# Minibinder variants against an ABM domain-containing protein

The binder covered a surface made of a helix, the loop that follows it and the adjoining strands of an ABM domain-containing protein from the Terrabacteria group. All structures and binding effects described here came from model predictions, and none is an experimental finding.

Target sequence: MFVRLVRFGFGTGKHAAAQALAAELVPAIGEQKGCNHVSFFGNEDDGEYGLVVHWETKADADAAAAVIQPRLQAGLAGNVQAFPHIHLFEVIESRP

Starting binder, 84 residues: SSSKIEKIKKKLLKKFKKIFKKAARIMKAAGASLEKIEPKFEKLFKKAKKEIKKVMSKNGASKKEIKEAIQEAINIALLIFYNN

Folding the sequences together gives this model.
């Protein structure tokens, strides 16, 4: 099982843009093969946002990246002032 | 002065676009994943951001004009990063 973590700084005052991105990305990610869970999160006070996606396999995570990348790029464009952070992790331990 | 600032901005963005494209092409040819490419792009963008601030400020650009140029630079970097 794998987790992809993406973090990006929209800055304060862009919560509506973050909500719009979440509304587009969350359903699209959730439809991908091997997606077990997706959460779009943020802190409106400091303007930091991100998403965490649980994947059954690394191959599922890799395959989904090609489908999701254009939507993520489009949503980040015009809203970030720094490059996003993107990491893929293997799950060491988890509980329901 | 607005025309001068716009010309300076366009020259800077053209320079950085070439740098980002070259970095992406080299790393993709070496088989690097997005997770491996991201730290390189972050470093390149930090350098681009510093140069935009320095050069445009020296030539009389407003804070708003500099912010807009940085926004254009990150948009170019994101486009190349995701679509290369």
């Amino acid at each position: 099982m794998f987790v992809r973590l993406v973090r990006f700084g929209f800055g304060t005052g862009k919560h509506a843009a973050a909500q719009a991105l979440a509304a587009e990305l969350v359903p699209a990610i959730g439809e991908q093969k091997g997606c077990n869970h997706v959460s779009f999160f943020g802190n409106e006070d400091d303007g930091e946002y991100g998403l965490v996606v649980h994947w059954e396999t690394k191959a599922d995570a890799d395959a989904a990246a090609a489908v999701i990348q254009p939507r993520l790029q489009a949503g980040l464009a015009g809203n970030v002032q720094a490059f996003p952070h993107i990491h893929l992790f293997e799950v060491i331990e988890s509980r329901p | 002065s607005s025309s001068k600032i716009e010309k300076i901005k366009k020259k800077l963005l053209k320079k950085f676009k070439k740098i980002f494209k070259k970095a992406a092409r080299i790393m993709k040819a070496a088989g690097a994943s997005l997770e491996k490419i991201e730290p390189k792009f972050e470093k390149l963008f930090k350098k681009a951001k510093k140069e935009i601030k320095k050069v445009m400020s020296k030539n009389g650009a407003s804070k708003k004009e500099i912010k807009e140029a940085i926004q254009e630079a990150i948009n170019i970097a994101l486009l190349i990063f995701y679509n290369n």

In the starting design, binder helices 2 and 3 lay across the target's loop from Ala77 to Pro84. Helix 2 also reached the target's strand residues Arg4 and Ile86 to Leu88, while helix 3 met the target's helix between Gln69 and Leu76. A script chose the edits, all in the binder, and each variant was built on and compared with the incumbent, the best design up to that point.

Variant 1. With p.Ile74Val + p.Asn75Asp, predicted affinity increased. In helix 3, the smaller Val74 kept its packing on the target's Val80 and Ala82 but no longer reached Phe83, which the binder's Phe45 now touched. Asp75, like the asparagine before it, lay against the target's Ala77 and hydrogen-bonded to the Gly78 backbone. The loop may have settled more comfortably against the binder, though neither edit was tested alone. Both were carried forward.

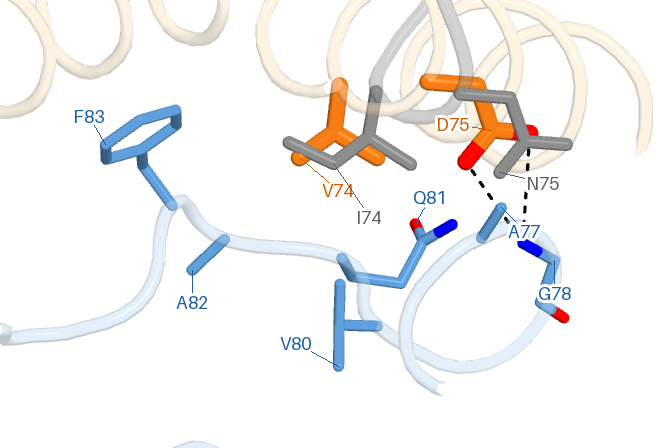
The p.Ile74Val + p.Asn75Asp edits beside target Ala77, Gly78 and Val80 to Phe83, with old side chains gray, new ones orange and target residues blue. Dashes in these pictures mark polar contacts in a single prediction; the text follows the consensus of the predictions, so the two can differ.

Variant 2. The pair p.Glu38Trp + p.Phe45Asn was predicted to bind worse. In helix 2, Trp38 kept contact with the target's Phe83 and Ile86 and exchanged His85 for Pro84, while the binder's Glu42 lost its hydrogen bond to His85. Asn45 touched the target's Phe83 but no longer Ala82. Added bulk at one site, lost hydrophobic surface at the other, or both could have been responsible.

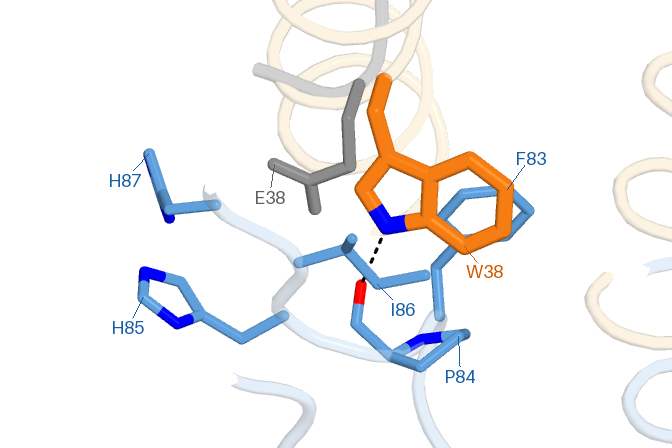
The p.Glu38Trp edit beside target Phe83 to His87.

Variant 3. Predicted affinity decreased with p.Leu78Ile. The binder's Leu78, in helix 3, had nestled among the target's Leu76, Phe83 and Pro84, and the variant could not be placed reliably on the target. Isoleucine is the same size as leucine but branches closer to the backbone, suggesting that this site was sensitive to shape as well as hydrophobicity.

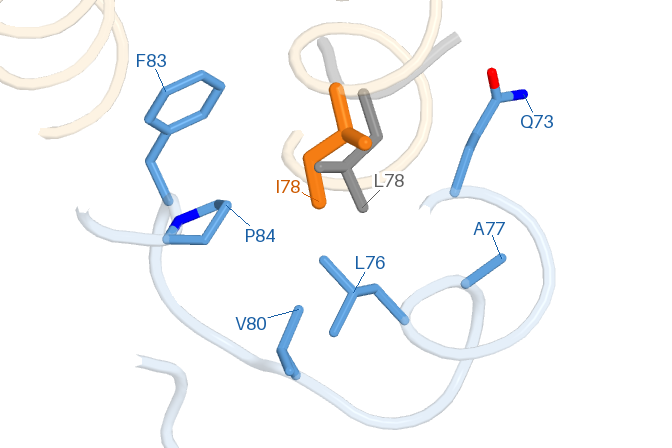
The p.Leu78Ile edit among target Leu76, Phe83, Pro84 and neighbors.

Variant 4. The single edit p.Phe45Gln caused a large decrease in predicted affinity. The original ring had rested on the target's Ala82 and Phe83, and with glutamine the binding arrangement became uncertain. A flexible polar side chain was probably a poor cover for this nonpolar stretch of loop.

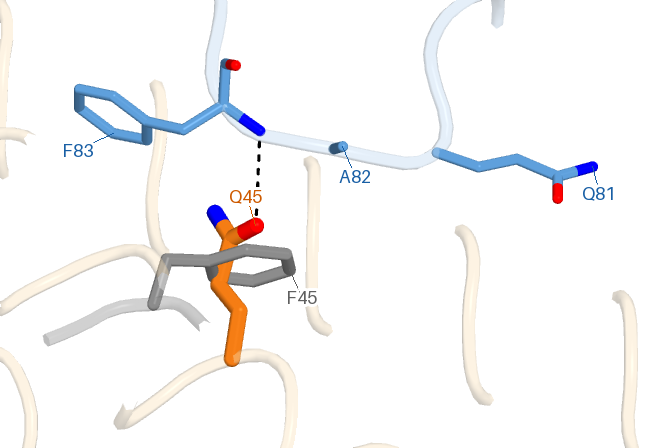
The p.Phe45Gln edit next to target Gln81, Ala82 and Phe83.

Variant 5. A binder carrying p.Glu38Asp + p.Ile70Phe was predicted to bind worse. Glu38 had lain along the target's Phe83, His85 and Ile86, and Ile70, in helix 3, against the target's Gln81. One edit shortened an acidic side chain and the other introduced a bulky ring, but no dependable model of the complex emerged to show which mattered.

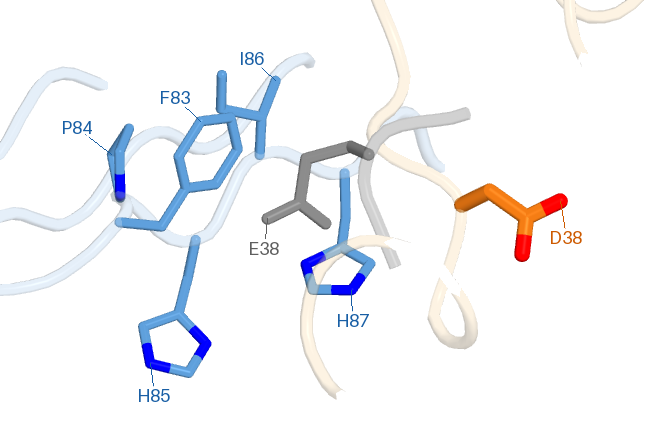
The p.Glu38Asp edit near target Phe83 to His87, with the variant laid onto the earlier design's pose.

Variant 6. For p.Tyr82Phe, predicted affinity increased. Near the end of helix 3, the binder's ring kept its contacts with the target's Gln69, Leu72 and Gln73 and added Ile86. Removing the hydroxyl plausibly let it sit closer to the nonpolar side chains between the target's helix and strand, without the cost of burying a polar group. This variant became the incumbent.

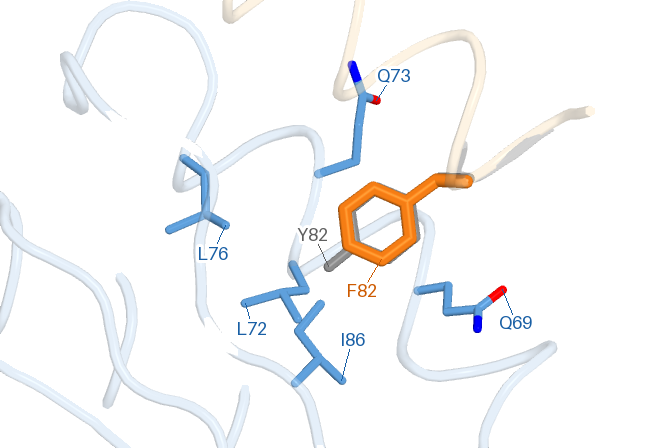
The p.Tyr82Phe edit with target Gln69, Leu72, Gln73, Leu76 and Ile86.

Variant 7. Combining p.Phe45Tyr + p.Ile70Leu + p.Ala77Val lowered predicted affinity sharply. Tyr45 shifted from the target's Gln81 and Ala82 to Phe83, Leu70 failed to maintain contact with the target, and Val77 touched the target's Phe83 as alanine had. Hydrogen bonds from the binder's Lys49, Lys67 and Gln71 to the target's Gln81 disappeared. A loosened hold on that residue was a likely contributor, though it could not be traced to one edit.

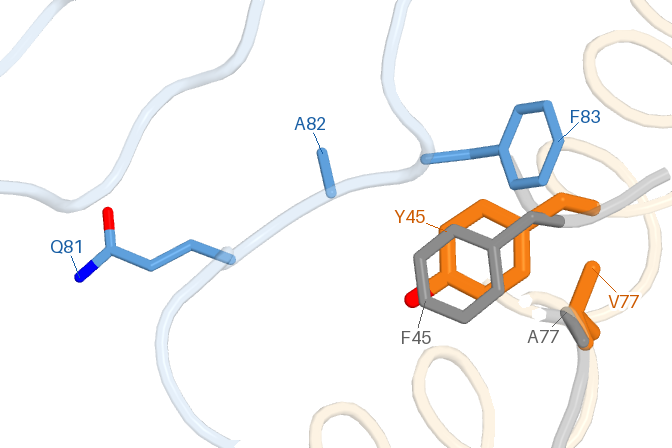
The p.Phe45Tyr and p.Ala77Val edits beside target Gln81, Ala82 and Phe83.

Variant 8. The combination p.Asp75Thr + p.Phe81Trp was predicted to bind much worse. Asp75 had hydrogen-bonded to the target's Gly78 backbone, and the binder's Phe81, in helix 3, had packed against the target's Phe83 and Ile86. The variant's position on the target was left unresolved. Tryptophan may have been too large, or the branched threonine may have disturbed the contact with the loop.

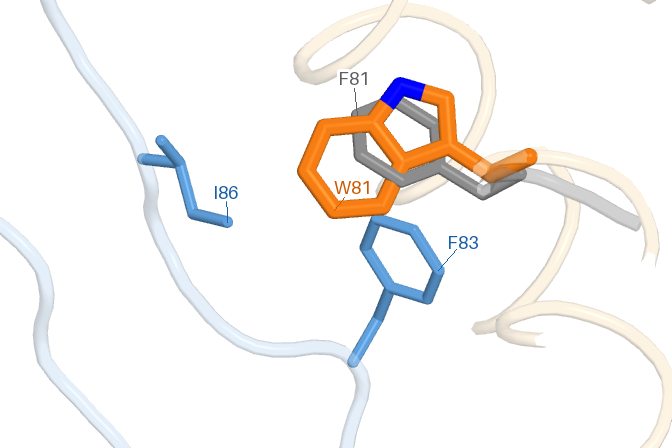
The p.Phe81Trp edit facing target Phe83 and Ile86.

Variant 9. Predicted affinity fell steeply with p.Glu35Ile + p.Glu38Ala + p.Leu78His. The two helix 2 glutamates had touched the target's Leu88 and Ile86, respectively, and no trustworthy arrangement was found for the variant. Histidine put a polar ring into the hydrophobic site held by the binder's Leu78. Given variant 3, that was a reasonable suspect, but the other edits were not ruled out.

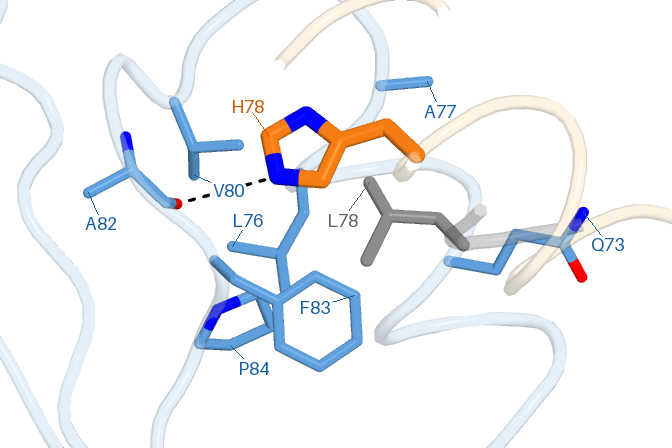
The p.Leu78His edit among target Leu76, Val80, Phe83, Pro84 and neighbors.

Variant 10. With p.Phe41Met + p.Ile70Asp + p.Phe81Tyr, the binder was predicted to bind far worse. Met41, in helix 2, and Tyr81 both still met the target's Phe83, but Tyr81 lost Ile86 and Asp70 let go of the target's Gln81. The binder's Glu35, Glu38 and Glu42 also lost contacts along the target's strand. Together, the more polar or more flexible replacements appeared to loosen the fit in several places.

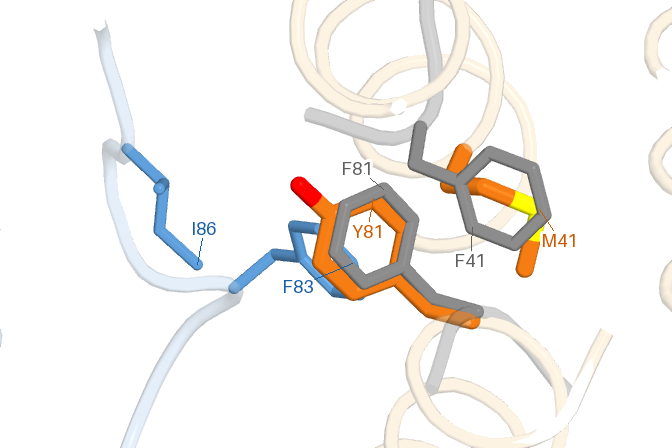
The p.Phe81Tyr and p.Phe41Met edits with target Phe83 and Ile86.

Variant 11. The edit p.Leu79Lys left predicted affinity essentially unchanged. Leucine and lysine alike only grazed the target's Gln73 from helix 3, consistent with a peripheral position where a charge could remain in water. The incumbent was retained.

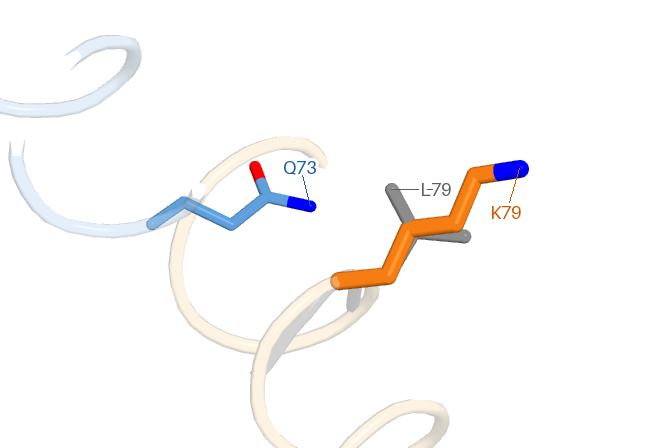
The p.Leu79Lys edit near target Gln73.

Variant 12. With p.Glu38Ala + p.Leu79Lys + p.Asn83Leu, predicted affinity increased greatly. The binder's Asn83 had made no lasting contact, whereas Leu83 packed on the target's Pro70 and Gln73, and the neighboring binder residue Phe82 gained the target's Pro84. Ala38 still touched the target's Ile86, without bringing a charge beside it, and Lys79 stayed peripheral. Since p.Leu79Lys alone had made little difference, the other two edits were the likelier sources, in unknown proportion. All three were carried forward.

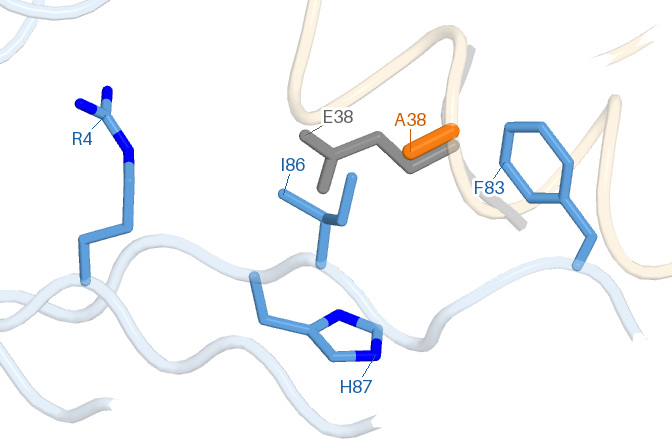
The p.Glu38Ala edit with target Arg4, Phe83, Ile86 and His87.

Variant 13. A large decrease in predicted affinity followed p.Leu34Val + p.Phe45Tyr + p.Leu78Tyr. Leu34, in helix 2, had touched the target's Gln69, while Phe45 and Leu78 had both packed on the target's Phe83. The variant could not be positioned with confidence. Adding hydroxyl-bearing rings at two nonpolar sites offered a plausible explanation, though the shorter Val34 may also have contributed.

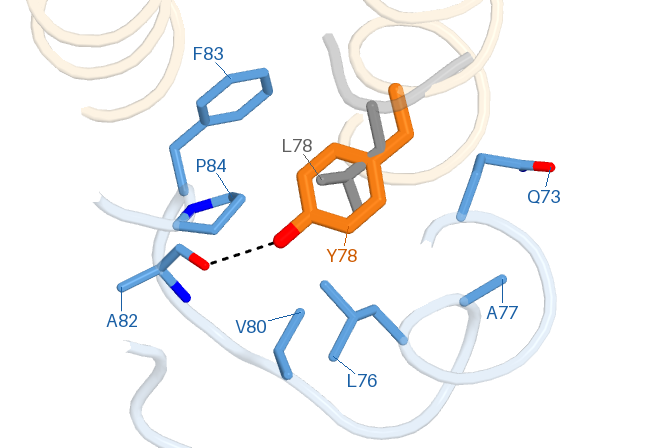
The p.Leu78Tyr edit among target Leu76, Val80, Phe83, Pro84 and neighbors.

Variant 14. On its own, p.Leu78Phe was predicted to bind much worse. The ring kept leucine's contacts with the target's Leu76, Phe83 and Pro84 and even added Val80. However, the binder's Phe82 lost the target's Pro84 and Ile86, and the binder's Leu83 lost Pro70. The larger side chain seemed to prop the end of helix 3 away from the target, so a local gain came at its neighbors' expense.

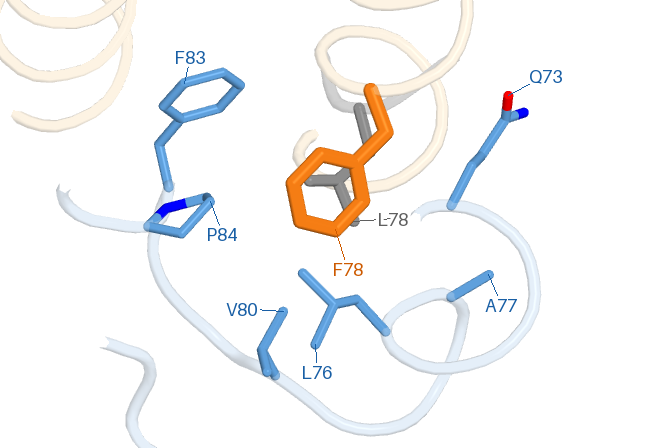
The p.Leu78Phe edit with target Leu76, Val80, Phe83, Pro84 and neighbors.

Variant 15. Predicted affinity decreased for p.Leu34Ile + p.Phe45His + p.Leu83Phe. Ile34 only brushed the target's Arg4 and Gln69, and His45 made little contact with the loop. The binder's new Phe83 retained the target's Pro70 and Gln73, but the adjacent Phe82 lost Pro84 and Ile86. The binder's Lys49 also lost its hydrogen bond to the target's Gln81 backbone. Looser packing on both helices could account for the result.

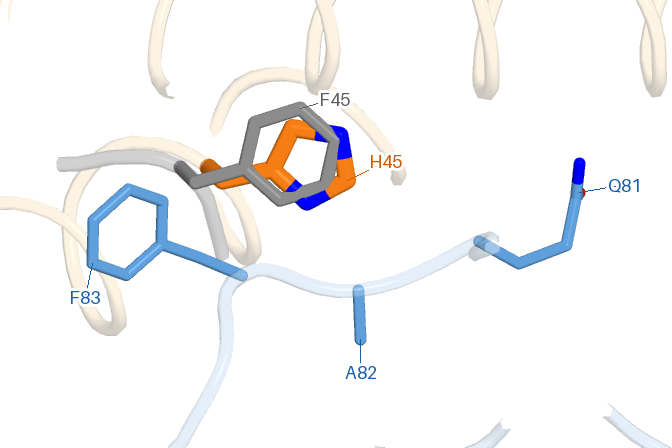
The p.Phe45His edit beside target Gln81, Ala82 and Phe83.

Variant 16. The set p.Phe41Met + p.Ile70Thr + p.Ala77Val was predicted to bind worse. Met41 and Val77 both stayed against the target's Phe83, while Thr70 scarcely reached the target's Gln81. The binder's Lys49 and Lys67 lost their hydrogen bonds to that glutamine, and new packing contacts nearby apparently did not compensate. Variant 7, which also carried p.Ala77Val and an edit at position 70, had lost the same bonds.

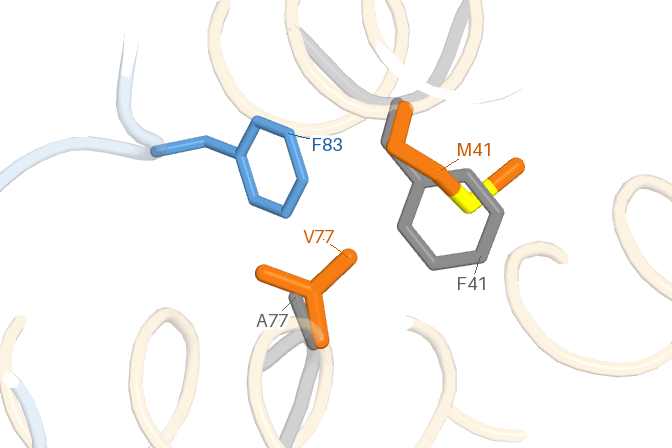
The p.Phe41Met and p.Ala77Val edits around target Phe83.

Variant 17. With p.Ile70Gln + p.Val74Ala + p.Phe82Ile, predicted affinity decreased substantially. The binder's Ile70 and Val74 had covered the target's loop from Val80 to Ala82, and its Phe82 had bridged the target's helix, Pro84 and Ile86. No reliable placement was obtained. Each edit removed nonpolar surface from helix 3, which probably left too little to seat it.

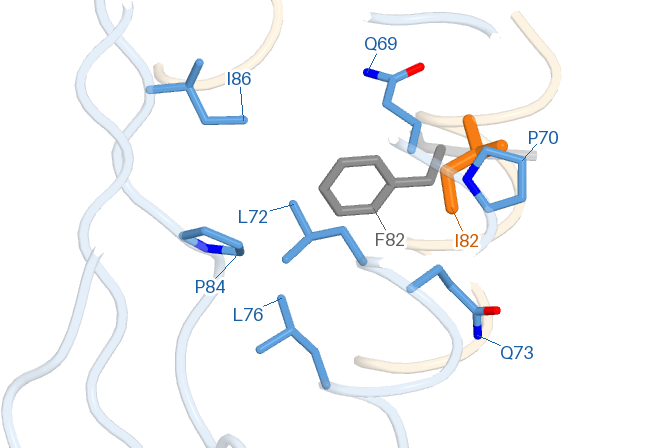
The p.Phe82Ile edit with target Gln69, Leu72, Gln73, Pro84, Ile86 and neighbors.

Variant 18. The binder with p.Phe45Trp + p.Gln71Ser + p.Phe82Lys was predicted to bind far worse. Trp45 spanned the target's Gln81 to Phe83, but the short Ser71, in helix 3, lost glutamine's hydrogen bonds to the target's Val80 backbone and Gln81. Lys82 touched only the target's Pro70, leaving the site the ring had filled. The loss of both a polar and a hydrophobic anchor was the likely cause.

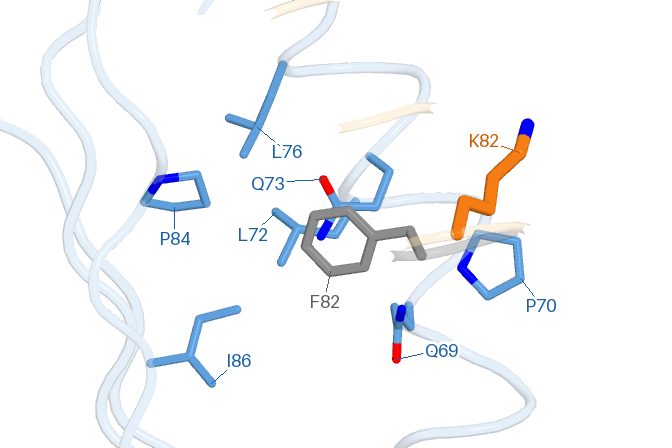
The p.Phe82Lys edit with target Gln69, Pro70, Leu72, Gln73, Pro84, Ile86 and neighbors.

Variant 19. Predicted affinity decreased with p.Phe41Leu + p.Glu42Asp. Leu41 still packed on the target's Phe83, but Asp42 hardly reached the target's His85 and lost glutamate's hydrogen bond to it. The binder's Ala38 and Phe45 also parted from the target's Ile86 and Ala82, respectively. Two smaller side chains may have weakened the hold of helix 2, although their effects were not separated.

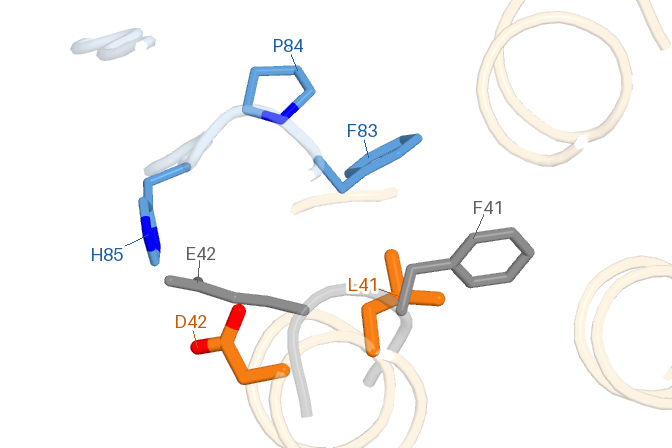
The p.Glu42Asp + p.Phe41Leu edits beside target Phe83, Pro84 and His85.

The best design overall was variant 12, carrying p.Glu38Ala + p.Ile74Val + p.Asn75Asp + p.Leu79Lys + p.Tyr82Phe + p.Asn83Leu relative to the start. It was predicted to bind far better than the starting design, and its interface was modelled with confidence.

Final binder: SSSKIEKIKKKLLKKFKKIFKKAARIMKAAGASLEKIAPKFEKLFKKAKKEIKKVMSKNGASKKEIKEAIQEAVDIALKIFFLN

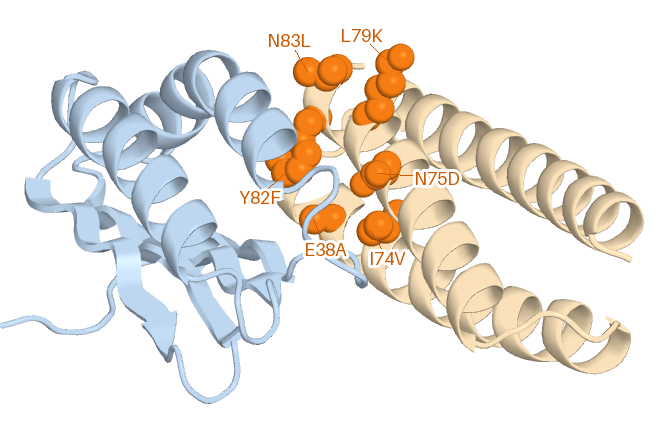
The whole final complex, with the target pale blue, the binder pale orange and side chains that differ from the start as orange spheres.

The predictions favored a closely fitted hydrophobic surround for the target's Phe83, supplied by the binder's Phe41, Phe45, Ala77, Leu78 and Phe81. Single edits gave the clearest evidence: leucine at binder position 78, phenylalanine over glutamine at 45, and phenylalanine over tyrosine at 82, between the target's helix and Ile86. Val74 with Asp75 along the loop, and a small Ala38 with a nonpolar Leu83 at the margins, were favored only in combination. Binder position 79 tolerated a charge.

The favored designs also kept polar side chains long enough to reach their partners: the binder's Gln71 and Lys49 for the target's loop at Val80 and Gln81, and Glu42 for the target's His85, with Ile70 packed against Gln81. The predictions argued against extra bulk or different branching at binder position 78, polar groups in place of the interface phenylalanines, and combinations that gave up the hydrogen bonds to the loop.